Engineer: The target is a PRD domain-containing protein from Clostridium gasigenes, possibly just one domain of it: MNINERVILLKQLQVISRNNYEALNSIINLIENSFNIDLSKENGEMFITHLSAVFSRDEKGEEINSLDESLLEEIYTNEYYNKAEAILKDIKEKVNYKIKKAEDSFIILHLCTLLGAVK

The starting binder is a nanobody, numbered sequentially along its chain: QVQLQESGGGLVQPGGSLRLSCAASGDVFSIERMGWYRQSPGKQRELVATISILGVTTHVYSVKGRFTISRENAKNAWYLQMNSLKPEDTGVYYCHALDFKNEESWGQGTQVTVSS

Predicted complex (target, then binder):
């Protein structure tokens, strides 16, 4: 199942809201067209699934704990950190969600995983 | 919820090799760190090796250069390659996963016996 079909299925099964669906499609377009990253592989599905959970948590008023300190250190030293941070900034500008600080590190973690896989 | 199942244990002579496998099922997208632990008879369970979702590995000193942890994303699986095995490596080996909510998951364990 390609990533666009997965997002449609999640909406049809009512796993994600319409706002979540629209945000995910906007971010897929942003990542593929502005950053030239191919999301058709397994890691693209992982990233979009994680991002949909971020939006759903915001809709429900749920919070997550900060990542553990050793994983945060791995993120800050990851070769893709600066690019992941730039993508996160653009994501925040594209969506209507108020993404909390704990989610920043979570999104950056999965962006680093995505960027490492396309290499 | 994440379920873990180990395989690949067995009886091997000193100097031999084994490859342990951990298969994950359930909410596998939530896992951020995987590990292998072992428990020798009469001892506490101890860490052997970890690998993060970013691919960063650690190995305890006693296994460094002999054991290698790895992962295969497409199969939701992690491995422990154990070379140059010694009798002191004997024990039950457990795979371990930590999710982003700090919830731990453990396998049932697989026996590794290094004996002549």
């Amino acid at each position: 199942m390609n990533i666009n079909e997965r997002v449609i299925l999640l909406k049809q099964l009512q796993v994600i809201s319409r706002n979540n669906y629209e945000a995910l499609n906007s971010i897929i377009n942003l990542i593929e067209n502005s950053f030239n990253i191919d999301l058709s592989k397994e890691n693209g599905e992982m990233f979009i699934t994680h991002l949909s959970a971020v939006f759903s948590r915001d809709e429900k008023g749920e919070e997550i704990n900060s990542l553990d300190e050793s994983l945060l250190e791995e993120i800050y030293t990851n070769e893709y950190y600066n690019k992941a941070e730039a993508i996160l900034k653009d994501i925040k500008e594209k969506v209507n969600y108020k993404i909390k600080k704990a989610e920043d590190s979570f999104i950056i973690l999965h962006l680093c995983t995505l960027l490492g896989a396309v290499k | 919820q994440v379920q873990l199942q180990e395989s690949g244990g067995g009886l091997v002579q000193p100097g031999g090799s084994l490859r342990l496998s951990c298969a994950a099922s359930g909410d596998v997208f939530s896992i951020e760190r995987m590990g292998w632990y072992r428990q020798s008879p009469g001892k506490q369970r101890e860490l052997v090796a970890t690998i993060s979702i970013l691919g960063v590995t650690t190995h305890v000193y006693s296994v460094k250069g002999r054991f290698t942890i790895s992962r295969e994303n497409a199969k939701n699986a992690w491995y422990l390659q154990m070379n140059s095995l010694k009798p002191e490596d004997t024990g039950v080996y457990y795979c371990h996963a930590l999710d982003f909510k700090n919830e731990e998951s453990w396998g049932q364990g697989t026996q590794v016996t290094v004996s002549s």

Where do they meet?

Analyst: On a largely helical surface. In the binder's CDR1, Phe29 lies against target Met46 and Thr49, Glu32 against Leu71, and Arg33 reaches Ser70 and Glu74. CDR2 covers target Glu74, Ile75 and Leu109, while Phe100 in CDR3 meets target Phe106. Every structure and binding outcome here is a prediction, not a measurement.

Engineer: What does Ser30→Leu do in CDR1?

Analyst: Predicted binding is reduced. Ser30 only grazes target His50, and with leucine the binder has no reliable placement. That faint contact doesn't explain the loss.

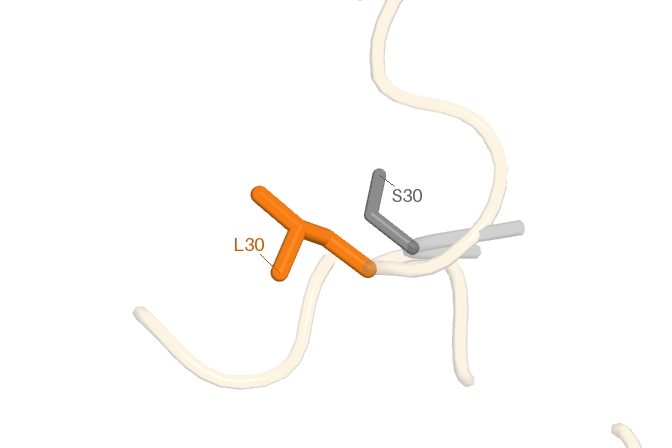
Ser30→Leu, with no target residue close enough to draw; close-ups show old side chains in gray, new ones in orange and target residues in blue. These views use one predicted model apiece and draw its polar contacts as dashes; a bond that most other predictions lack is treated as absent in the text.

Engineer: And Phe29→Ile with Phe100→Pro?

Analyst: A large predicted loss. Phe29 rests on target Met46 and Thr49, and Phe100 on Phe106, but the variant finds no convincing pose. Both rings disappear and proline constrains the backbone, so either mutation could be responsible.

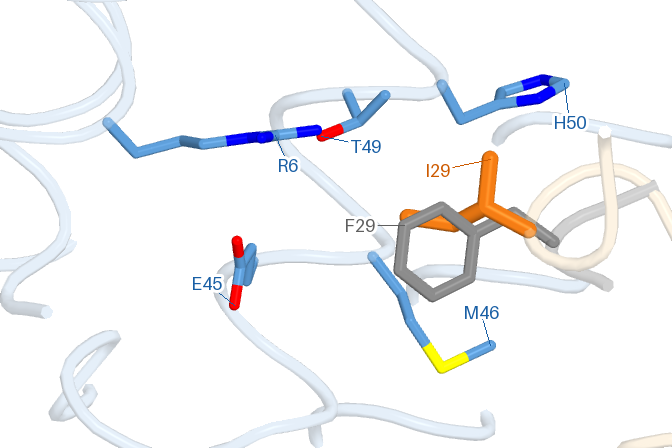
Phe29→Ile beside target Met46, Thr49 and His50.

Engineer: What about Arg33→Glu?

Analyst: It is far less likely to bind, by the model. Arg33 forms a salt bridge with target Glu74 and a hydrogen bond to Ser70. Glutamate probably turns attraction into repulsion, and no dependable pose emerges.

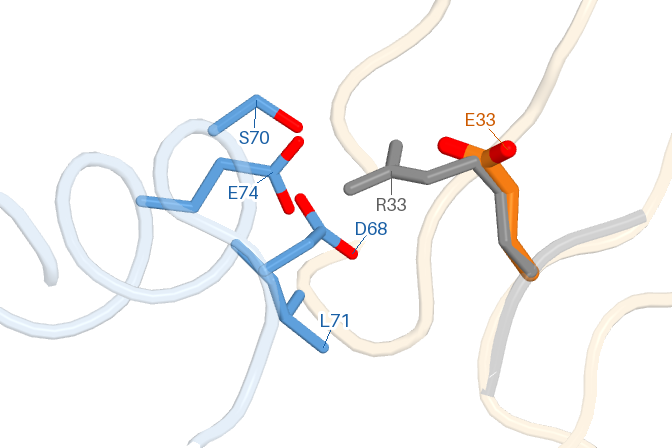
Arg33→Glu laid onto the baseline pose, near target Asp68, Ser70 and Glu74.

Engineer: How do Leu98→Arg and Asn102→Arg fare together in CDR3?

Analyst: They are expected to enhance affinity greatly, and this variant becomes the baseline. Neither original residue holds a steady contact. Arg102 now hydrogen-bonds to the backbone of target Ser66, and binder Phe100 gains contact with His110. Arg98 has no stable partner, but positive charge plausibly suits this acidic region, so the credit stays with the pair.

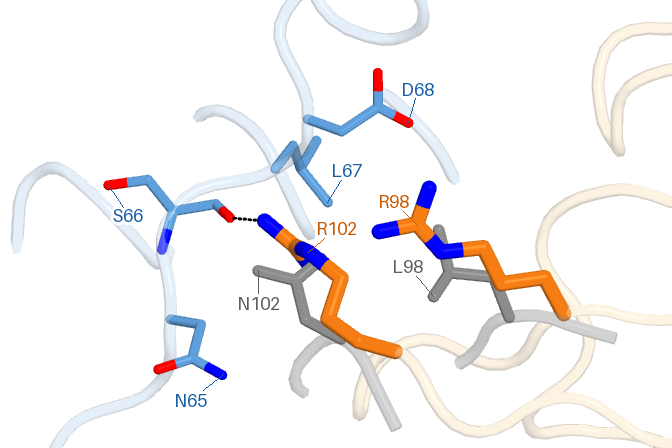
Leu98→Arg and Asn102→Arg near target Ser66, Leu67 and Asp68.

Engineer: With those arginines in place, what does Arg33→Ala do?

Analyst: It is predicted to diminish binding sharply. In this baseline, Arg33 bridges target Asp68 as well as Glu74 and still bonds to Ser70. Alanine can do none of that, and the pose becomes uncertain. Removing the arginine seems enough, even without reversing the charge.

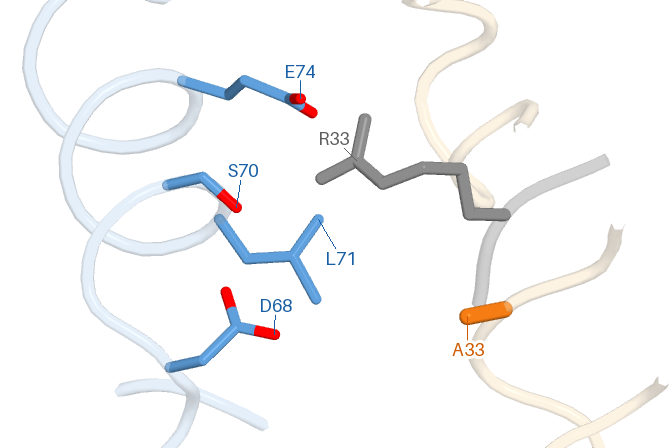
Arg33→Ala beside target Asp68, Ser70 and Glu74.

Engineer: And Phe29→Asp?

Analyst: Predicted binding is essentially unchanged, so Phe29 stays. Aspartate gives up the packing against target Glu45, Met46 and Thr49, and binder Arg33 loses its bridge to Asp68. The backbone hydrogen bond from position 29 to target His50 survives, suggesting that the ring is dispensable.

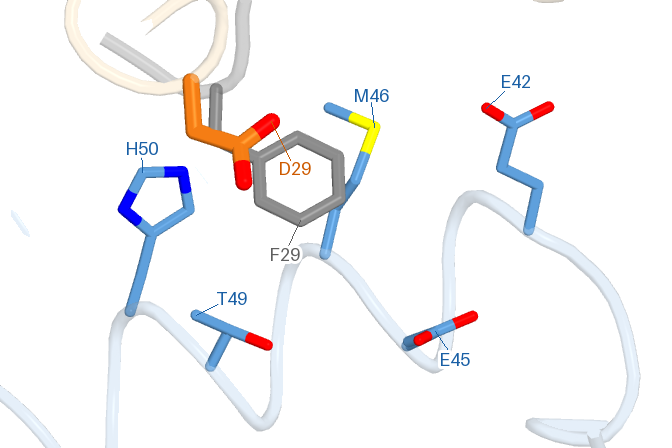
Phe29→Asp near target Glu45, Met46, Thr49 and His50.

Engineer: What happens with Glu32→Gln plus Ile53→Gln, in CDR1 and CDR2?

Analyst: The pair is expected to reduce affinity. Gln32 removes a like charge near target Asp68 and touches Leu109 as well as Leu71. Gln53 keeps Leu109 and swaps packing against Thr113 for hydrogen bonds to it and His110. Meanwhile, binder Phe100 leaves Leu109 and His110 for Ile64. The new bonds may not repay the lost packing, though neither mutation is isolated.

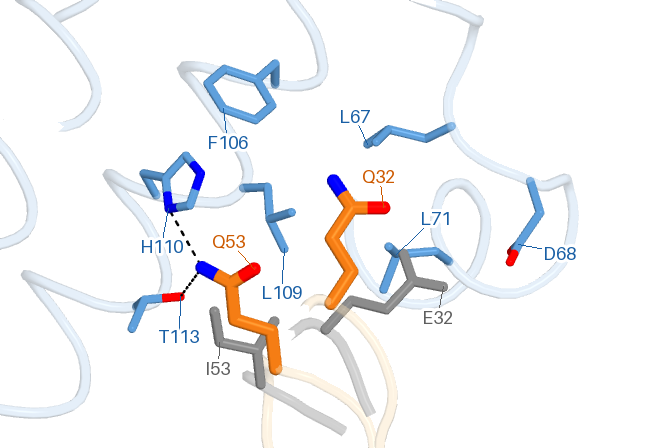
Glu32→Gln and Ile53→Gln among target Asp68, Leu71, Leu109, His110 and Thr113.

Engineer: How about Leu54→Tyr in CDR2?

Analyst: Predicted binding falls steeply. Leu54 nestles among target Glu74, Ile75, Leu109, Cys112 and Thr113. Tyrosine yields no trustworthy pose, probably because its ring is too bulky for that space.

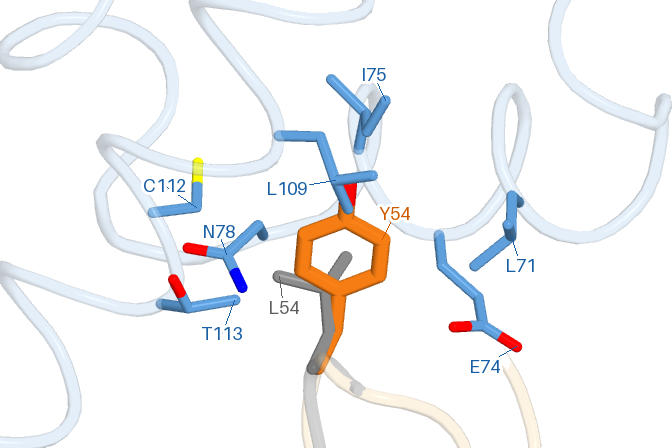
Leu54→Tyr laid onto the baseline pose, among target Glu74, Ile75, Leu109, Cys112 and Thr113.

Engineer: And Val56→Ile, in the same loop?

Analyst: That variant is less likely to bind, by the model. Both side chains lean on target Glu74, so the extra carbon finds no new partner. Binder Arg33 loses its Asp68 bridge, but that also happens with Phe29→Asp at no evident cost, leaving the cause unclear.

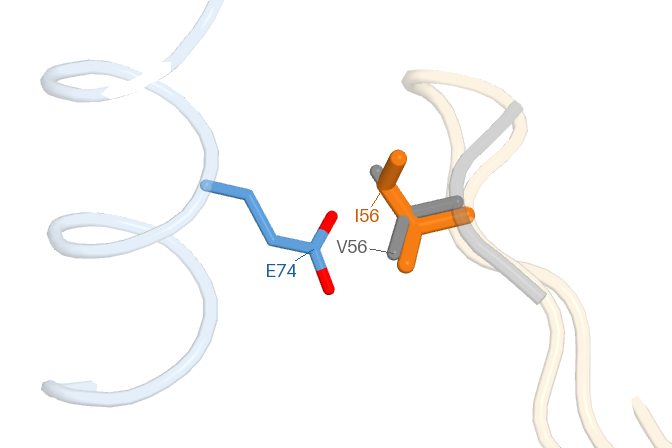
Val56→Ile beside target Glu74.

Engineer: What comes of Phe29→Tyr with Arg33→Ser?

Analyst: Predicted binding is greatly reduced. Tyr29 retains target Met46, Thr49 and the backbone bond to His50, whereas Ser33 holds none of arginine's partners. A new hydrogen bond from binder framework Asn73 to target Asn43 doesn't compensate. Given the other results at position 33, serine is the likelier cause.

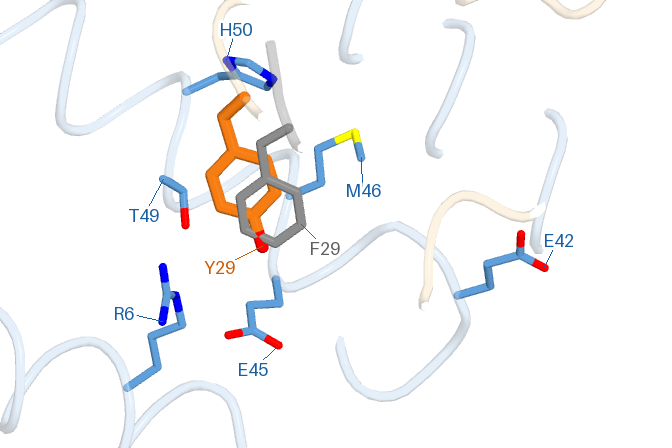
Phe29→Tyr in the double variant, near target Met46, Thr49 and His50.

Engineer: And Phe29→Tyr alone?

Analyst: Predicted affinity stays about level, and the baseline stands. Tyrosine adds a hydrogen bond to target Glu45, loses Thr49, and keeps Met46 and the backbone bond to His50. This position appears to tolerate quite different side chains.

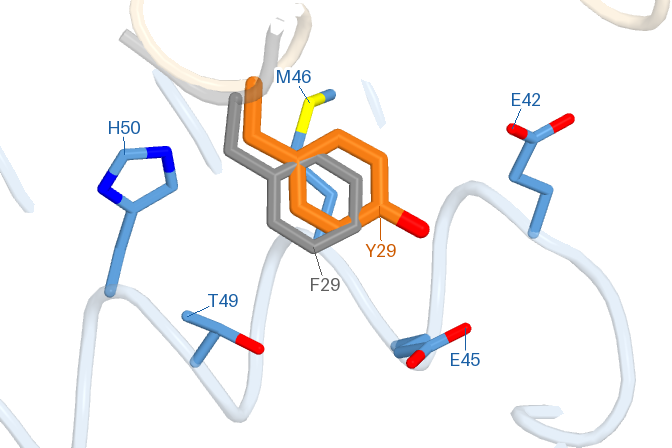
Phe29→Tyr alone, beside target Glu45, Met46 and His50.

Engineer: Then Arg33→Ser alone?

Analyst: A large predicted loss, enough to account for the double variant. Serine is short and uncharged, and the links to target Asp68, Ser70 and Glu74 vanish. Binder Glu32 no longer sits close to Asp68, but any relief from repulsion fails to make up for them.

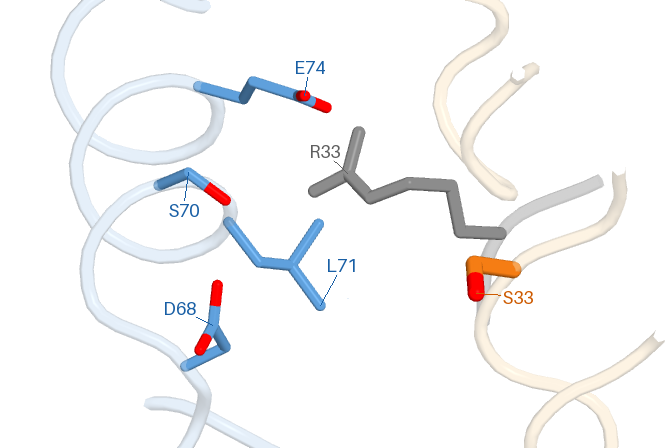
Arg33→Ser near target Asp68, Ser70 and Glu74.

Engineer: What does Glu32→Tyr do?

Analyst: It is expected to reduce affinity substantially. Tyrosine removes the like charge near target Asp68, keeps Leu71 and adds Phe106, but binder Phe29 loses its backbone bond to His50. The ring may push CDR1 out of position.

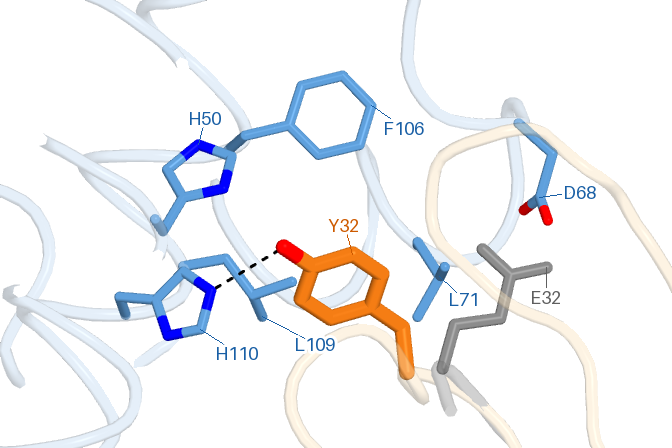
Glu32→Tyr among target His50, Asp68, Leu71 and Phe106.

Engineer: And Leu54→Ile?

Analyst: Predicted binding is reduced. Isoleucine keeps target Glu74, Ile75 and Leu109 but misses Cys112 and Thr113. The loss comes even though binder Ile53 gains target Met46 and binder Asn73 bonds to Asn43. Together with the tyrosine result, this suggests that shape matters here, beyond hydrophobicity.

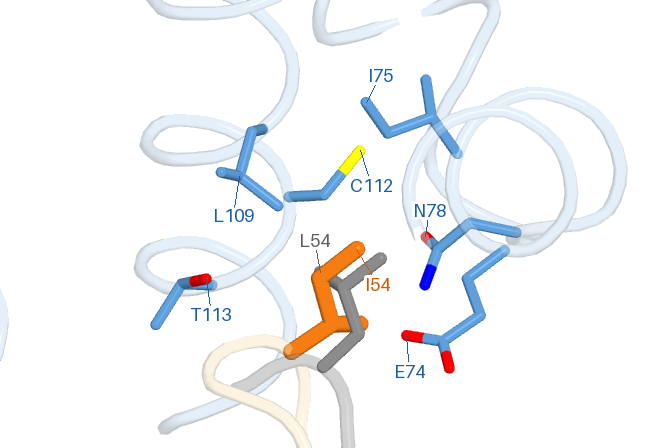
Leu54→Ile among target Ile75, Leu109, Cys112 and Thr113.

Engineer: What about the opposite swap next door, Ile53→Leu?

Analyst: That is predicted to diminish binding. Leucine holds target Leu109 but lets go of Thr113, while binder Phe29 adds packing against His50. Isoleucine, which branches closer to the backbone, seems to fit this surface better.

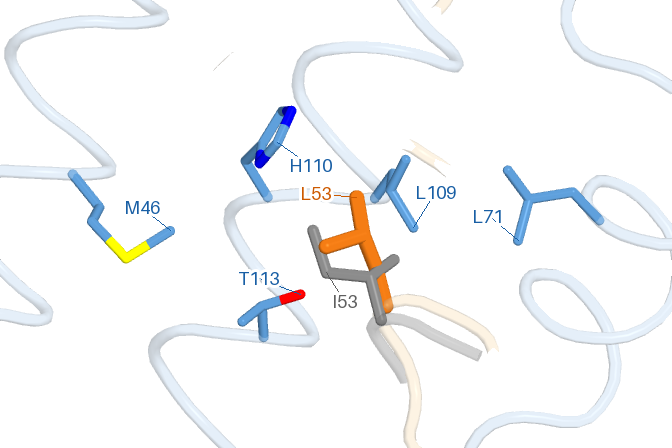
Ile53→Leu near target Leu109 and Thr113.

Engineer: How does Val56→Asp with Arg102→Ile fare?

Analyst: It is much less likely to bind, by the model, and has no settled pose. Aspartate puts negative charge where valine touches target Glu74, and isoleucine's side chain cannot replace arginine's hydrogen bond to the Ser66 backbone. Either could be costly.

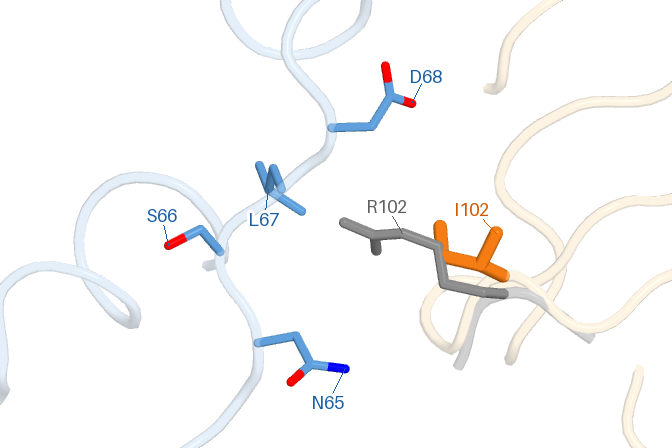
Arg102→Ile in the double variant, laid onto the baseline pose near target Ser66 and Asp68.

Engineer: And Phe29→Gln with Arg102→Tyr?

Analyst: Predicted affinity drops markedly. Gln29 keeps only target Met46, losing the backbone bond to His50. Tyr102 trades Ser66 for packing and a hydrogen bond with Asp68. Binder Arg33 also loses Asp68 and Ser70, and Leu54 loses Cys112. The disturbance spans the interface and can't be assigned to one mutation.

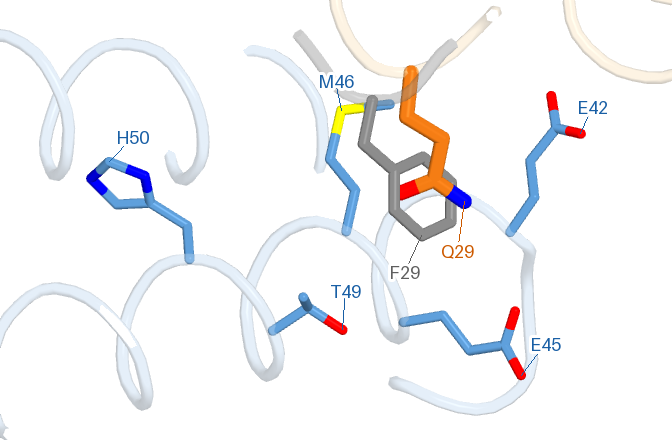
Phe29→Gln in the double variant, near target Glu45, Met46 and His50.

Engineer: What does Thr58→Lys do in CDR2?

Analyst: Predicted binding is improved, and the lysine joins the baseline. Thr58 has no steady partner, and Lys58 only brushes target Ser70, while binder Asn73 gains contact with target Glu42. These contacts explain little, though added positive charge may complement the acidic surface.

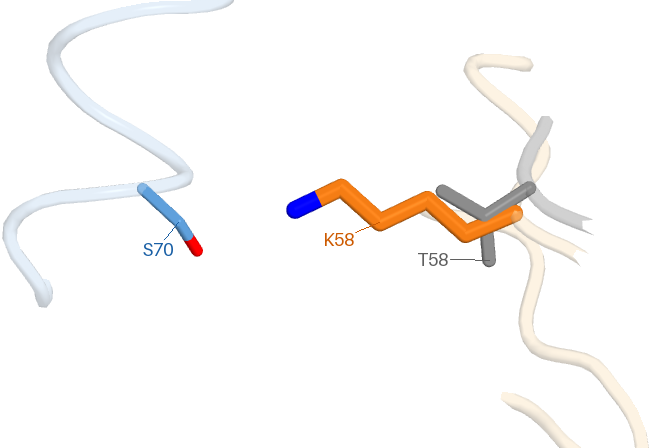
Thr58→Lys beside target Ser70.

Engineer: Which design comes out best overall?

Analyst: The one carrying Thr58→Lys, Leu98→Arg and Asn102→Arg: QVQLQESGGGLVQPGGSLRLSCAASGDVFSIERMGWYRQSPGKQRELVATISILGVTKHVYSVKGRFTISRENAKNAWYLQMNSLKPEDTGVYYCHARDFKREESWGQGTQVTVSS

It is far more likely to bind than the start, by the model, although confidence in its interface is only moderate. In this structure, binder Arg98 forms a salt bridge with target Asp68.

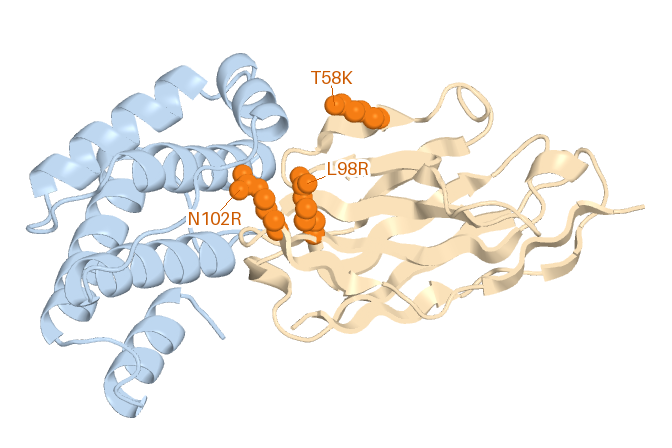
The final complex, with the target in pale blue, the binder in pale orange and the side chains that differ from the start as orange spheres.

Engineer: So what does this target want from a binder?

Analyst: The predictions favor positive charge facing the target's stretch from Ser66 to Glu74. Binder Arg33 is central, since glutamate, alanine and serine each bring a large predicted loss. Lys58 is favored too, as are Arg98 and Arg102 as a pair.

They also favor closely fitted aliphatic side chains in CDR2: Ile53 against target Leu109 and Thr113, Leu54 reaching Ile75 and Cys112, and Val56 beside Glu74. Even conservative swaps there reduce predicted binding. Binder Phe100 covers target Phe106 and His110, though no variant tests it alone.

Binder position 29 accepts phenylalanine, tyrosine or aspartate, each preserving the backbone bond to target His50. The predictions argue against leucine at binder position 30, tyrosine at 32 or 54, and assuming that an extra hydrogen bond or one less like charge will improve a design.